# Mutating a minibinder against a bacterial nuclear transport factor 2 family protein

Target sequence: MGIAENKQVVSGFIDALSSGNLKALDAALAEDATWWLPGSLPVSGTHRGKKGIFEGFLAKAGPLFQPGSLAIEVRNTIAEGDCVAVEWIARGKTVKGKPYENYYHIMFEVKNGKVQTVREYVDTLYAKEVLFS

Starting binder sequence: DEDAFDLNEELLEEFRKVKSPEEALKLFKRYKKRFGGYPSALLFFEYLYEKKFGGSSEELIKIFKQ

The target is a bacterial protein of the nuclear transport factor 2 family. Its site combines a nonpolar stretch (Leu22, Phe54, Leu58, Ala59, Pro63), nearby loops (Pro42, Pro67, Val95, Phe132) and charged residues (Lys23, Asp26, Glu55, Lys60). The 66-residue binder meets it mainly with helices 1 and 3.

All structures and changes in binding described here are predictions, with nothing measured. Every mutation is in the binder, and each mutant is built from and compared with the current lead, the best design up to that point.

## 1. What does Leu12Lys do to the starting design?

It is predicted to impair binding severely. Leu12, in helix 1, lies against the target's Ala59 and Lys60, while the mutant cannot be placed reliably. Lysine probably suffers from bringing a positive charge to a nonpolar contact beside another lysine.

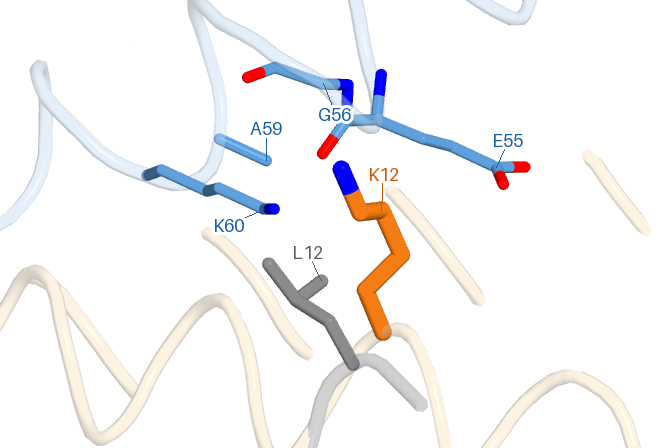
Leu12Lys is laid onto the earlier pose near target Glu55, Ala59 and Lys60, with the old side chain gray, the new one orange and target residues blue. In every panel, a dashed line is a polar contact in that particular model; the text counts only contacts that most of the models share.

## 2. How does Ser40Asp + Glu50Asp fare?

This mutant comes out far behind in the prediction, without a dependable pose. In helix 3, Ser40 hydrogen-bonds to the backbone of target Pro63 and touches Pro67, while Glu50 forms a salt bridge with target Lys23. A charge among prolines or a shortened reach to the lysine could each be costly.

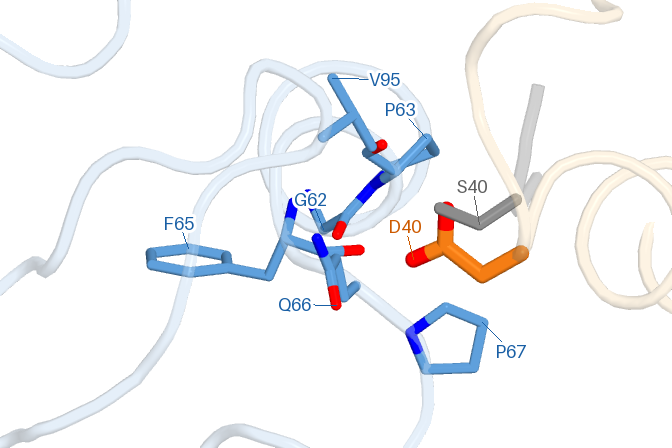
Ser40Asp is laid onto the earlier pose beside target Pro63, Phe65 and Pro67.

## 3. What follows from Asn8Asp + Leu12Glu?

The mutant is much less likely to bind, by the model, and its position is uncertain. Both mutations alter helix 1, where Asn8 hydrogen-bonds to the backbone of target Ala59. Aspartate lacks that hydrogen-bond donor, and glutamate puts a charge into Leu12's nonpolar contact. Their effects cannot be separated.

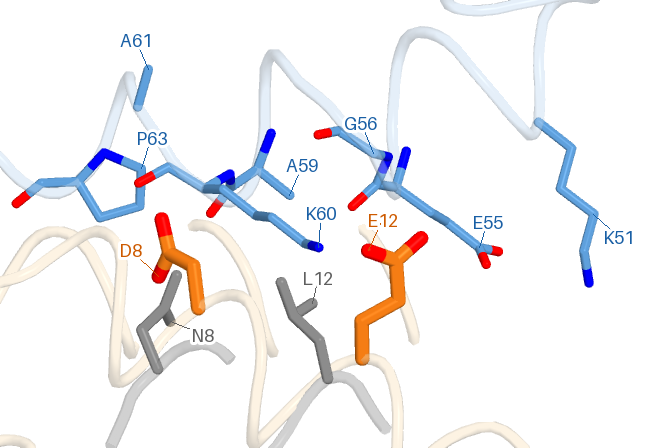
Asn8Asp + Leu12Glu is laid onto the earlier pose near target Glu55, Ala59 and Lys60.

## 4. What is the effect of Asn8Ala + Ala41Leu?

The pair is predicted to improve binding greatly and becomes the current lead. Ala8 gives up the hydrogen bond and only grazes target Ala59 and Lys60. In helix 3, Leu41 meets target Pro63 as alanine did, but with a larger nonpolar side chain.

Elsewhere, binder Pro39 reaches target Pro67, Ser40 loses its earlier contacts, and Phe5 leaves target Leu64. Better nonpolar packing may outweigh the lost hydrogen bonds, but neither mutation can be credited alone.

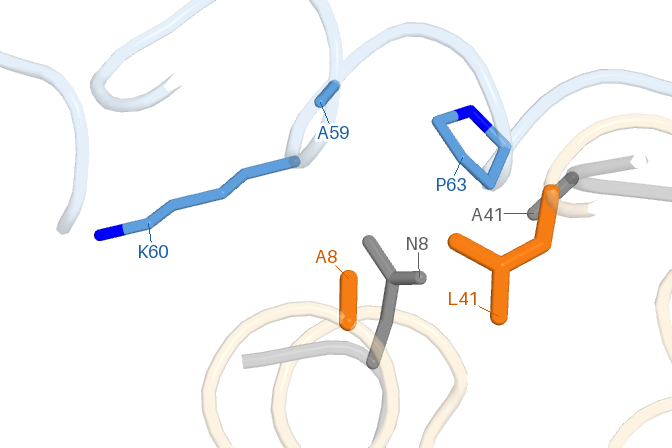
Asn8Ala + Ala41Leu is shown with target Ala59, Lys60 and Pro63.

## 5. How does Ser40Trp + Glu50Gln compare?

It falls far behind in the prediction. In the current lead, Ser40 touches target Pro63 and hydrogen-bonds to the Phe65 backbone. Tryptophan drops that bond and spreads across Gly20, Gly62 and Pro63, while neutral Gln50 forfeits the salt bridge to target Lys23. Binder Arg16 also loses its salt bridge with target Glu55, and Phe44 its contact with Pro63, so the bulky ring may be shifting the binder.

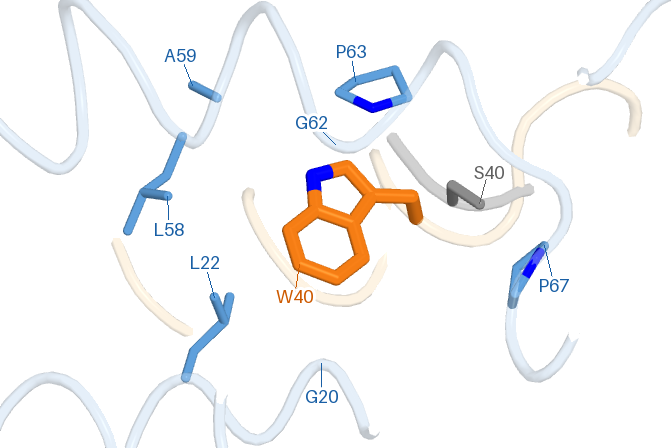
Ser40Trp is shown with target Gly20, Gly62 and Pro63.

## 6. What happens with Phe5Ser + Phe44Trp?

Predicted binding is badly impaired, and no trustworthy pose emerges. Phe5, in helix 1, covers target Pro42, Val43, Lys60 and Phe132. Phe44, in helix 3, covers target Leu22, Leu58, Ala59, Gly62 and Pro63. Serine may leave a gap at the first patch, and tryptophan may crowd the second.

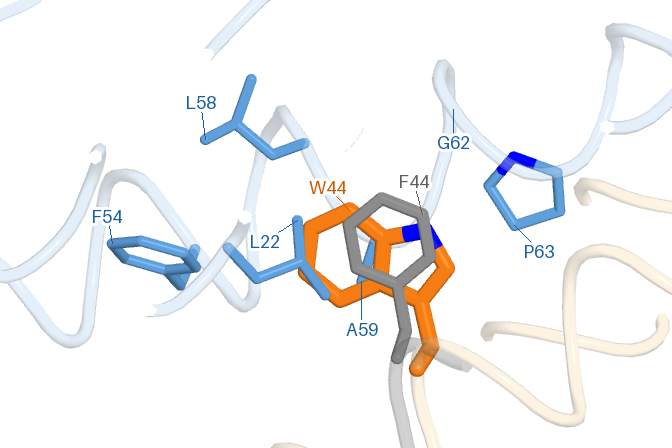
Phe44Trp is shown with target Leu22, Leu58, Ala59 and Pro63.

## 7. What does Leu12Asn do?

By the model, it makes binding much less likely. Leu12 rests against target Glu55, Ala59 and Lys60, which asparagine only brushes. Positive, negative and neutral polar replacements have all fared poorly here, suggesting that leucine's nonpolar bulk is what counts.

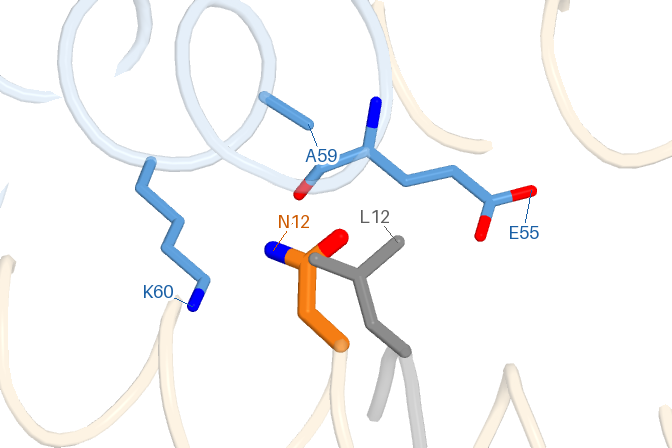
Leu12Asn is shown with target Glu55, Ala59 and Lys60.

## 8. Where does Phe5Met + Pro39Gly land?

It comes out far behind in the prediction. Met5 keeps target Pro42, Lys60 and Phe132 but misses Val43, and Gly39 hardly reaches target Pro67. Binder Leu12 and Ser40 also lose contact with target Lys60 and Pro63, respectively. Both mutations trade a ring for something more flexible, which may loosen the fit.

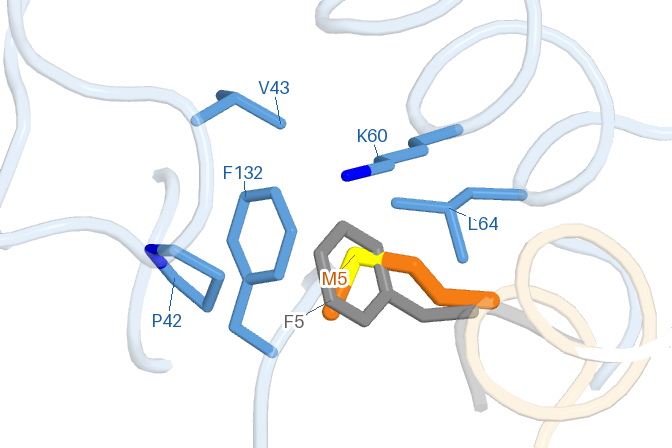
Phe5Met is shown with target Pro42, Val43, Lys60 and Phe132.

## 9. How does Phe5Asn + Tyr47Phe perform?

The pair is predicted to impair binding. Asn5 gains a hydrogen bond to the backbone of target Lys60 but abandons Pro42, Val43 and Phe132. In helix 3, Phe47 keeps tyrosine's contacts with target Leu22, Asp26 and Phe54 and adds Lys23, but cannot hydrogen-bond to Asp26. Either loss could contribute.

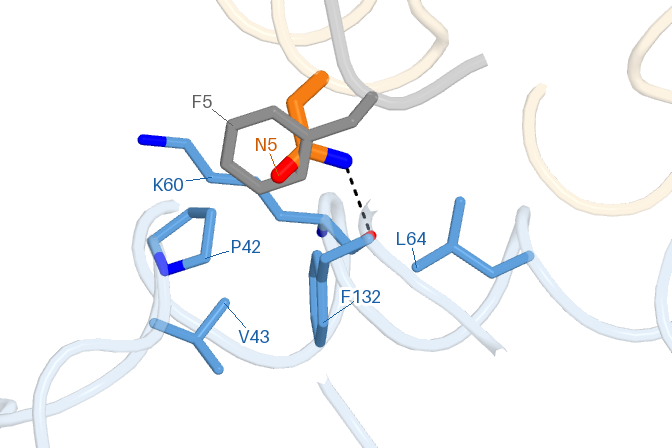
Phe5Asn is shown with target Pro42, Val43, Lys60 and Phe132.

## 10. What comes of Asp3Glu + Ser40Thr?

Predicted binding is essentially unchanged, so the current lead stays. Thr40 preserves serine's contact with target Pro63 and its bond to the Phe65 backbone, and adds Gly62. Near the binder's N-terminus, previously unengaged position 3 now skims target Lys96, with which binder Asp1 forms a salt bridge. Such exposed pairings may be worth little.

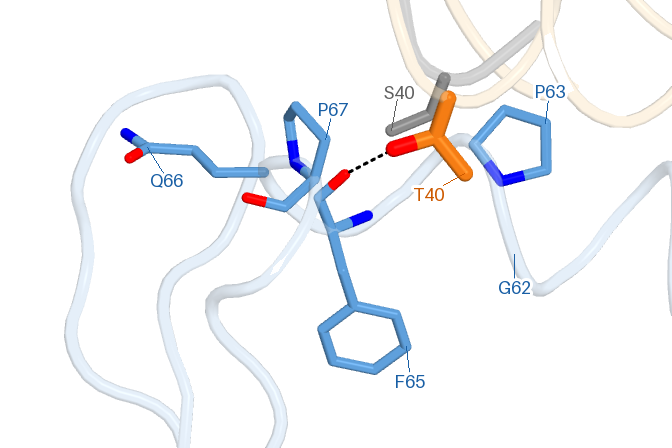
Ser40Thr is shown with target Gly62, Pro63 and Phe65.

## 11. What does Ala4Val + Val18Thr change?

This mutant is more likely to bind, by the model, and becomes the current lead. In helix 1, Ala4 scarcely reaches target Pro63 and Leu64, whereas the larger valine settles against both. Loop position 18 has no lasting target contact before or after. Val4 is thus the likelier cause, though it is not tested alone.

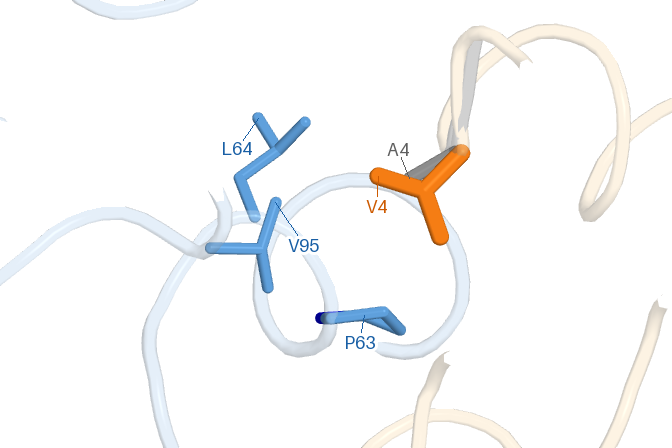
Ala4Val is shown with target Pro63, Leu64 and Val95.

## 12. How does Phe5Tyr + Lys51Glu fare?

It comes out behind in the prediction. Tyr5 retains all of phenylalanine's partners. In helix 3, binder Lys51 forms a salt bridge with target Asp26, and glutamate turns this into a meeting of negative charges. That reversal is the more evident explanation, although tyrosine's hydroxyl could also carry a cost.

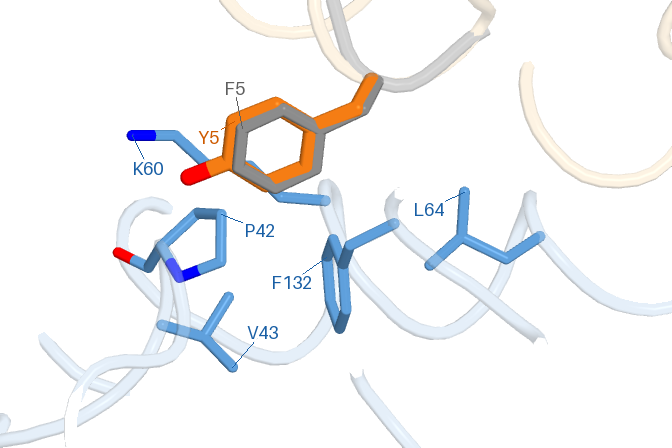
Phe5Tyr is shown with target Pro42, Val43, Lys60 and Phe132.

## 13. What is the result of Tyr38Glu?

The model makes this mutant less likely to bind. Tyr38, in the loop before helix 3, leans on target Val95, and glutamate keeps only a faint contact. A charged side chain is probably a poor substitute for a ring against valine.

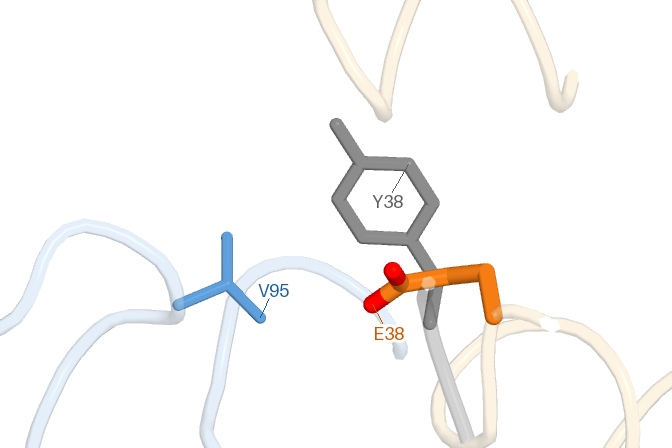
Tyr38Glu is shown with target Val95.

## 14. What does Lys32Arg do?

It comes out about level in the prediction and is not kept. Position 32, in helix 2, has no sustained target contact with either residue, and the positive charge is preserved.

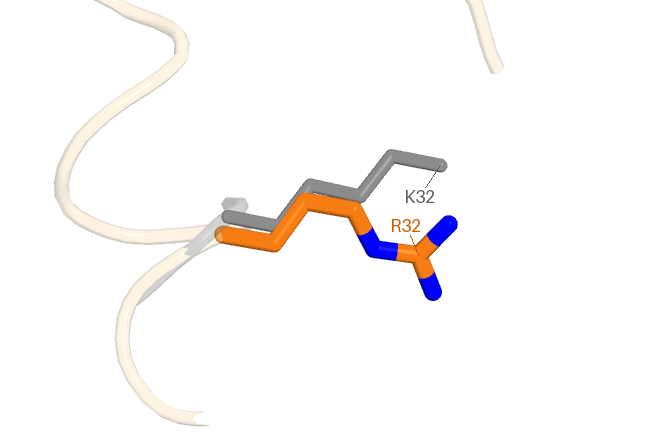
Lys32Arg is shown, with no target residue close enough to be drawn.

## 15. How does Ser40Val compare?

It is predicted to improve binding and becomes the current lead. Ser40 now contacts only target Pro63, while valine reaches Gly62, Pro63 and Pro67, although binder Phe44 loses Gly62. A compact nonpolar group seems to suit this spot: similarly shaped but polar threonine showed no gain, and charged aspartate and bulky tryptophan appeared in much poorer mutants, each alongside another mutation.

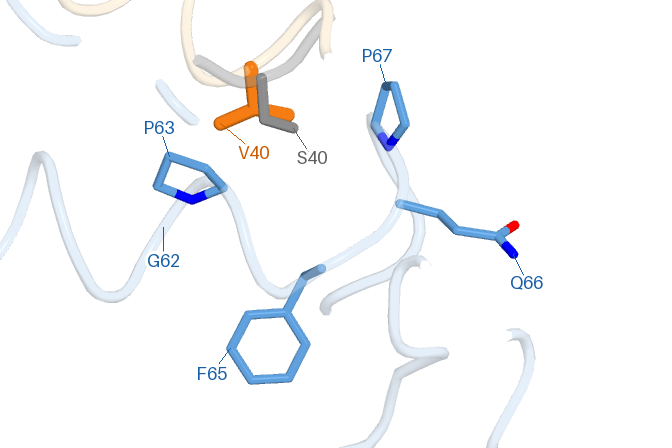
Ser40Val is shown with target Gly62, Pro63 and Pro67.

## 16. What happens with Phe44Met + Tyr47Val?

The mutant drops far behind in the prediction, and the model finds no reliable placement. The two helix 3 rings share target Leu22 and Phe54, with Phe44 extending to Leu58, Ala59 and Pro63, and Tyr47 to Asp26. Methionine and valine are nonpolar, but together probably cannot fill the same space.

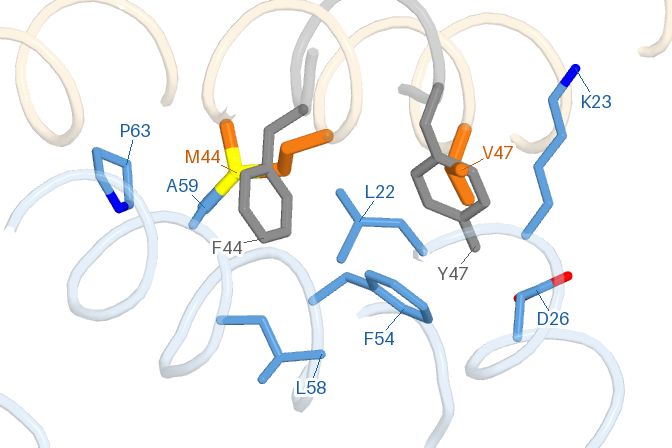
Phe44Met + Tyr47Val is shown with target Leu22, Asp26, Phe54 and Leu58.

## 17. What does Tyr47Phe do alone?

Predicted binding stays about the same, and the current lead keeps tyrosine. Phe47 loses the hydrogen bond to target Asp26 but holds the other contacts and adds Lys23, while binder Lys51 moves against Asp26. The ring appears to matter more than its hydroxyl. This points to Phe5Asn as the liability in mutant 9, though that had a different background.

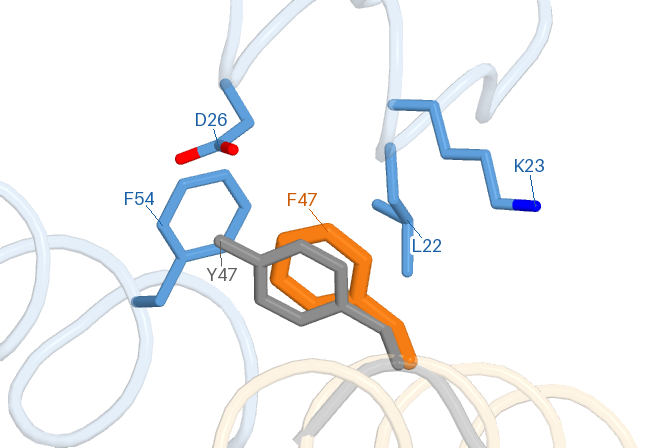
Tyr47Phe is shown with target Leu22, Lys23, Asp26 and Phe54.

## What does this target want from a binder?

The best design is mutant 15, which carries Ala4Val + Asn8Ala + Val18Thr + Ser40Val + Ala41Leu. It comes out far ahead of the start in the prediction, with a confidently modelled interface.

Final binder sequence: DEDVFDLAEELLEEFRKTKSPEEALKLFKRYKKRFGGYPVLLLFFEYLYEKKFGGSSEELIKIFKQ

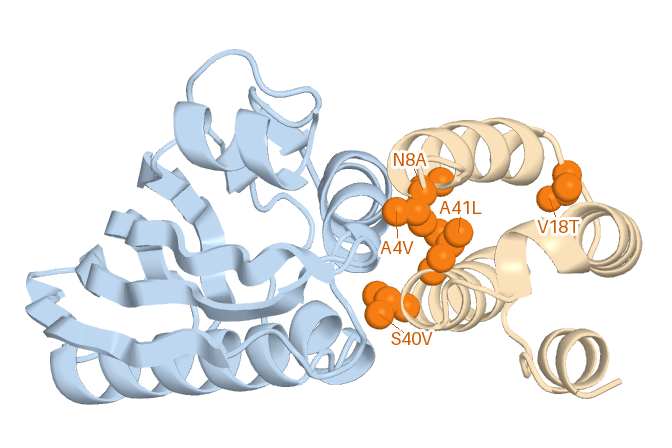
The final complex shows the target in pale blue, the binder in pale orange and the side chains that differ from the start as orange spheres.

The predictions favor broad nonpolar contact. In binder helix 1, that means Phe5 against target Pro42, Val43 and Phe132, and Leu12 against Ala59 and Lys60. In helix 3, it means Phe44 and an aromatic ring at 47 over target Leu22 and Phe54. Binder Tyr38 and Pro39 extend the contact to target Val95 and Pro67.

The predicted gains come with aliphatic side chains around target Pro63: Val40 on its own, Val4 together with Thr18, and Leu41 together with Ala8. At the edges, the favored design keeps binder Glu9, Arg16, Glu50 and Lys51 paired with target Lys60, Glu55, Lys23 and Asp26, respectively, though no mutant isolates any of these salt bridges.

The predictions weigh most directly against polar or charged residues at binder position 12 and glutamate at 38. On the evidence of paired mutations, they also discourage replacing Phe5 or Phe44, putting charge or great bulk at 40, and placing a negative charge opposite target Asp26.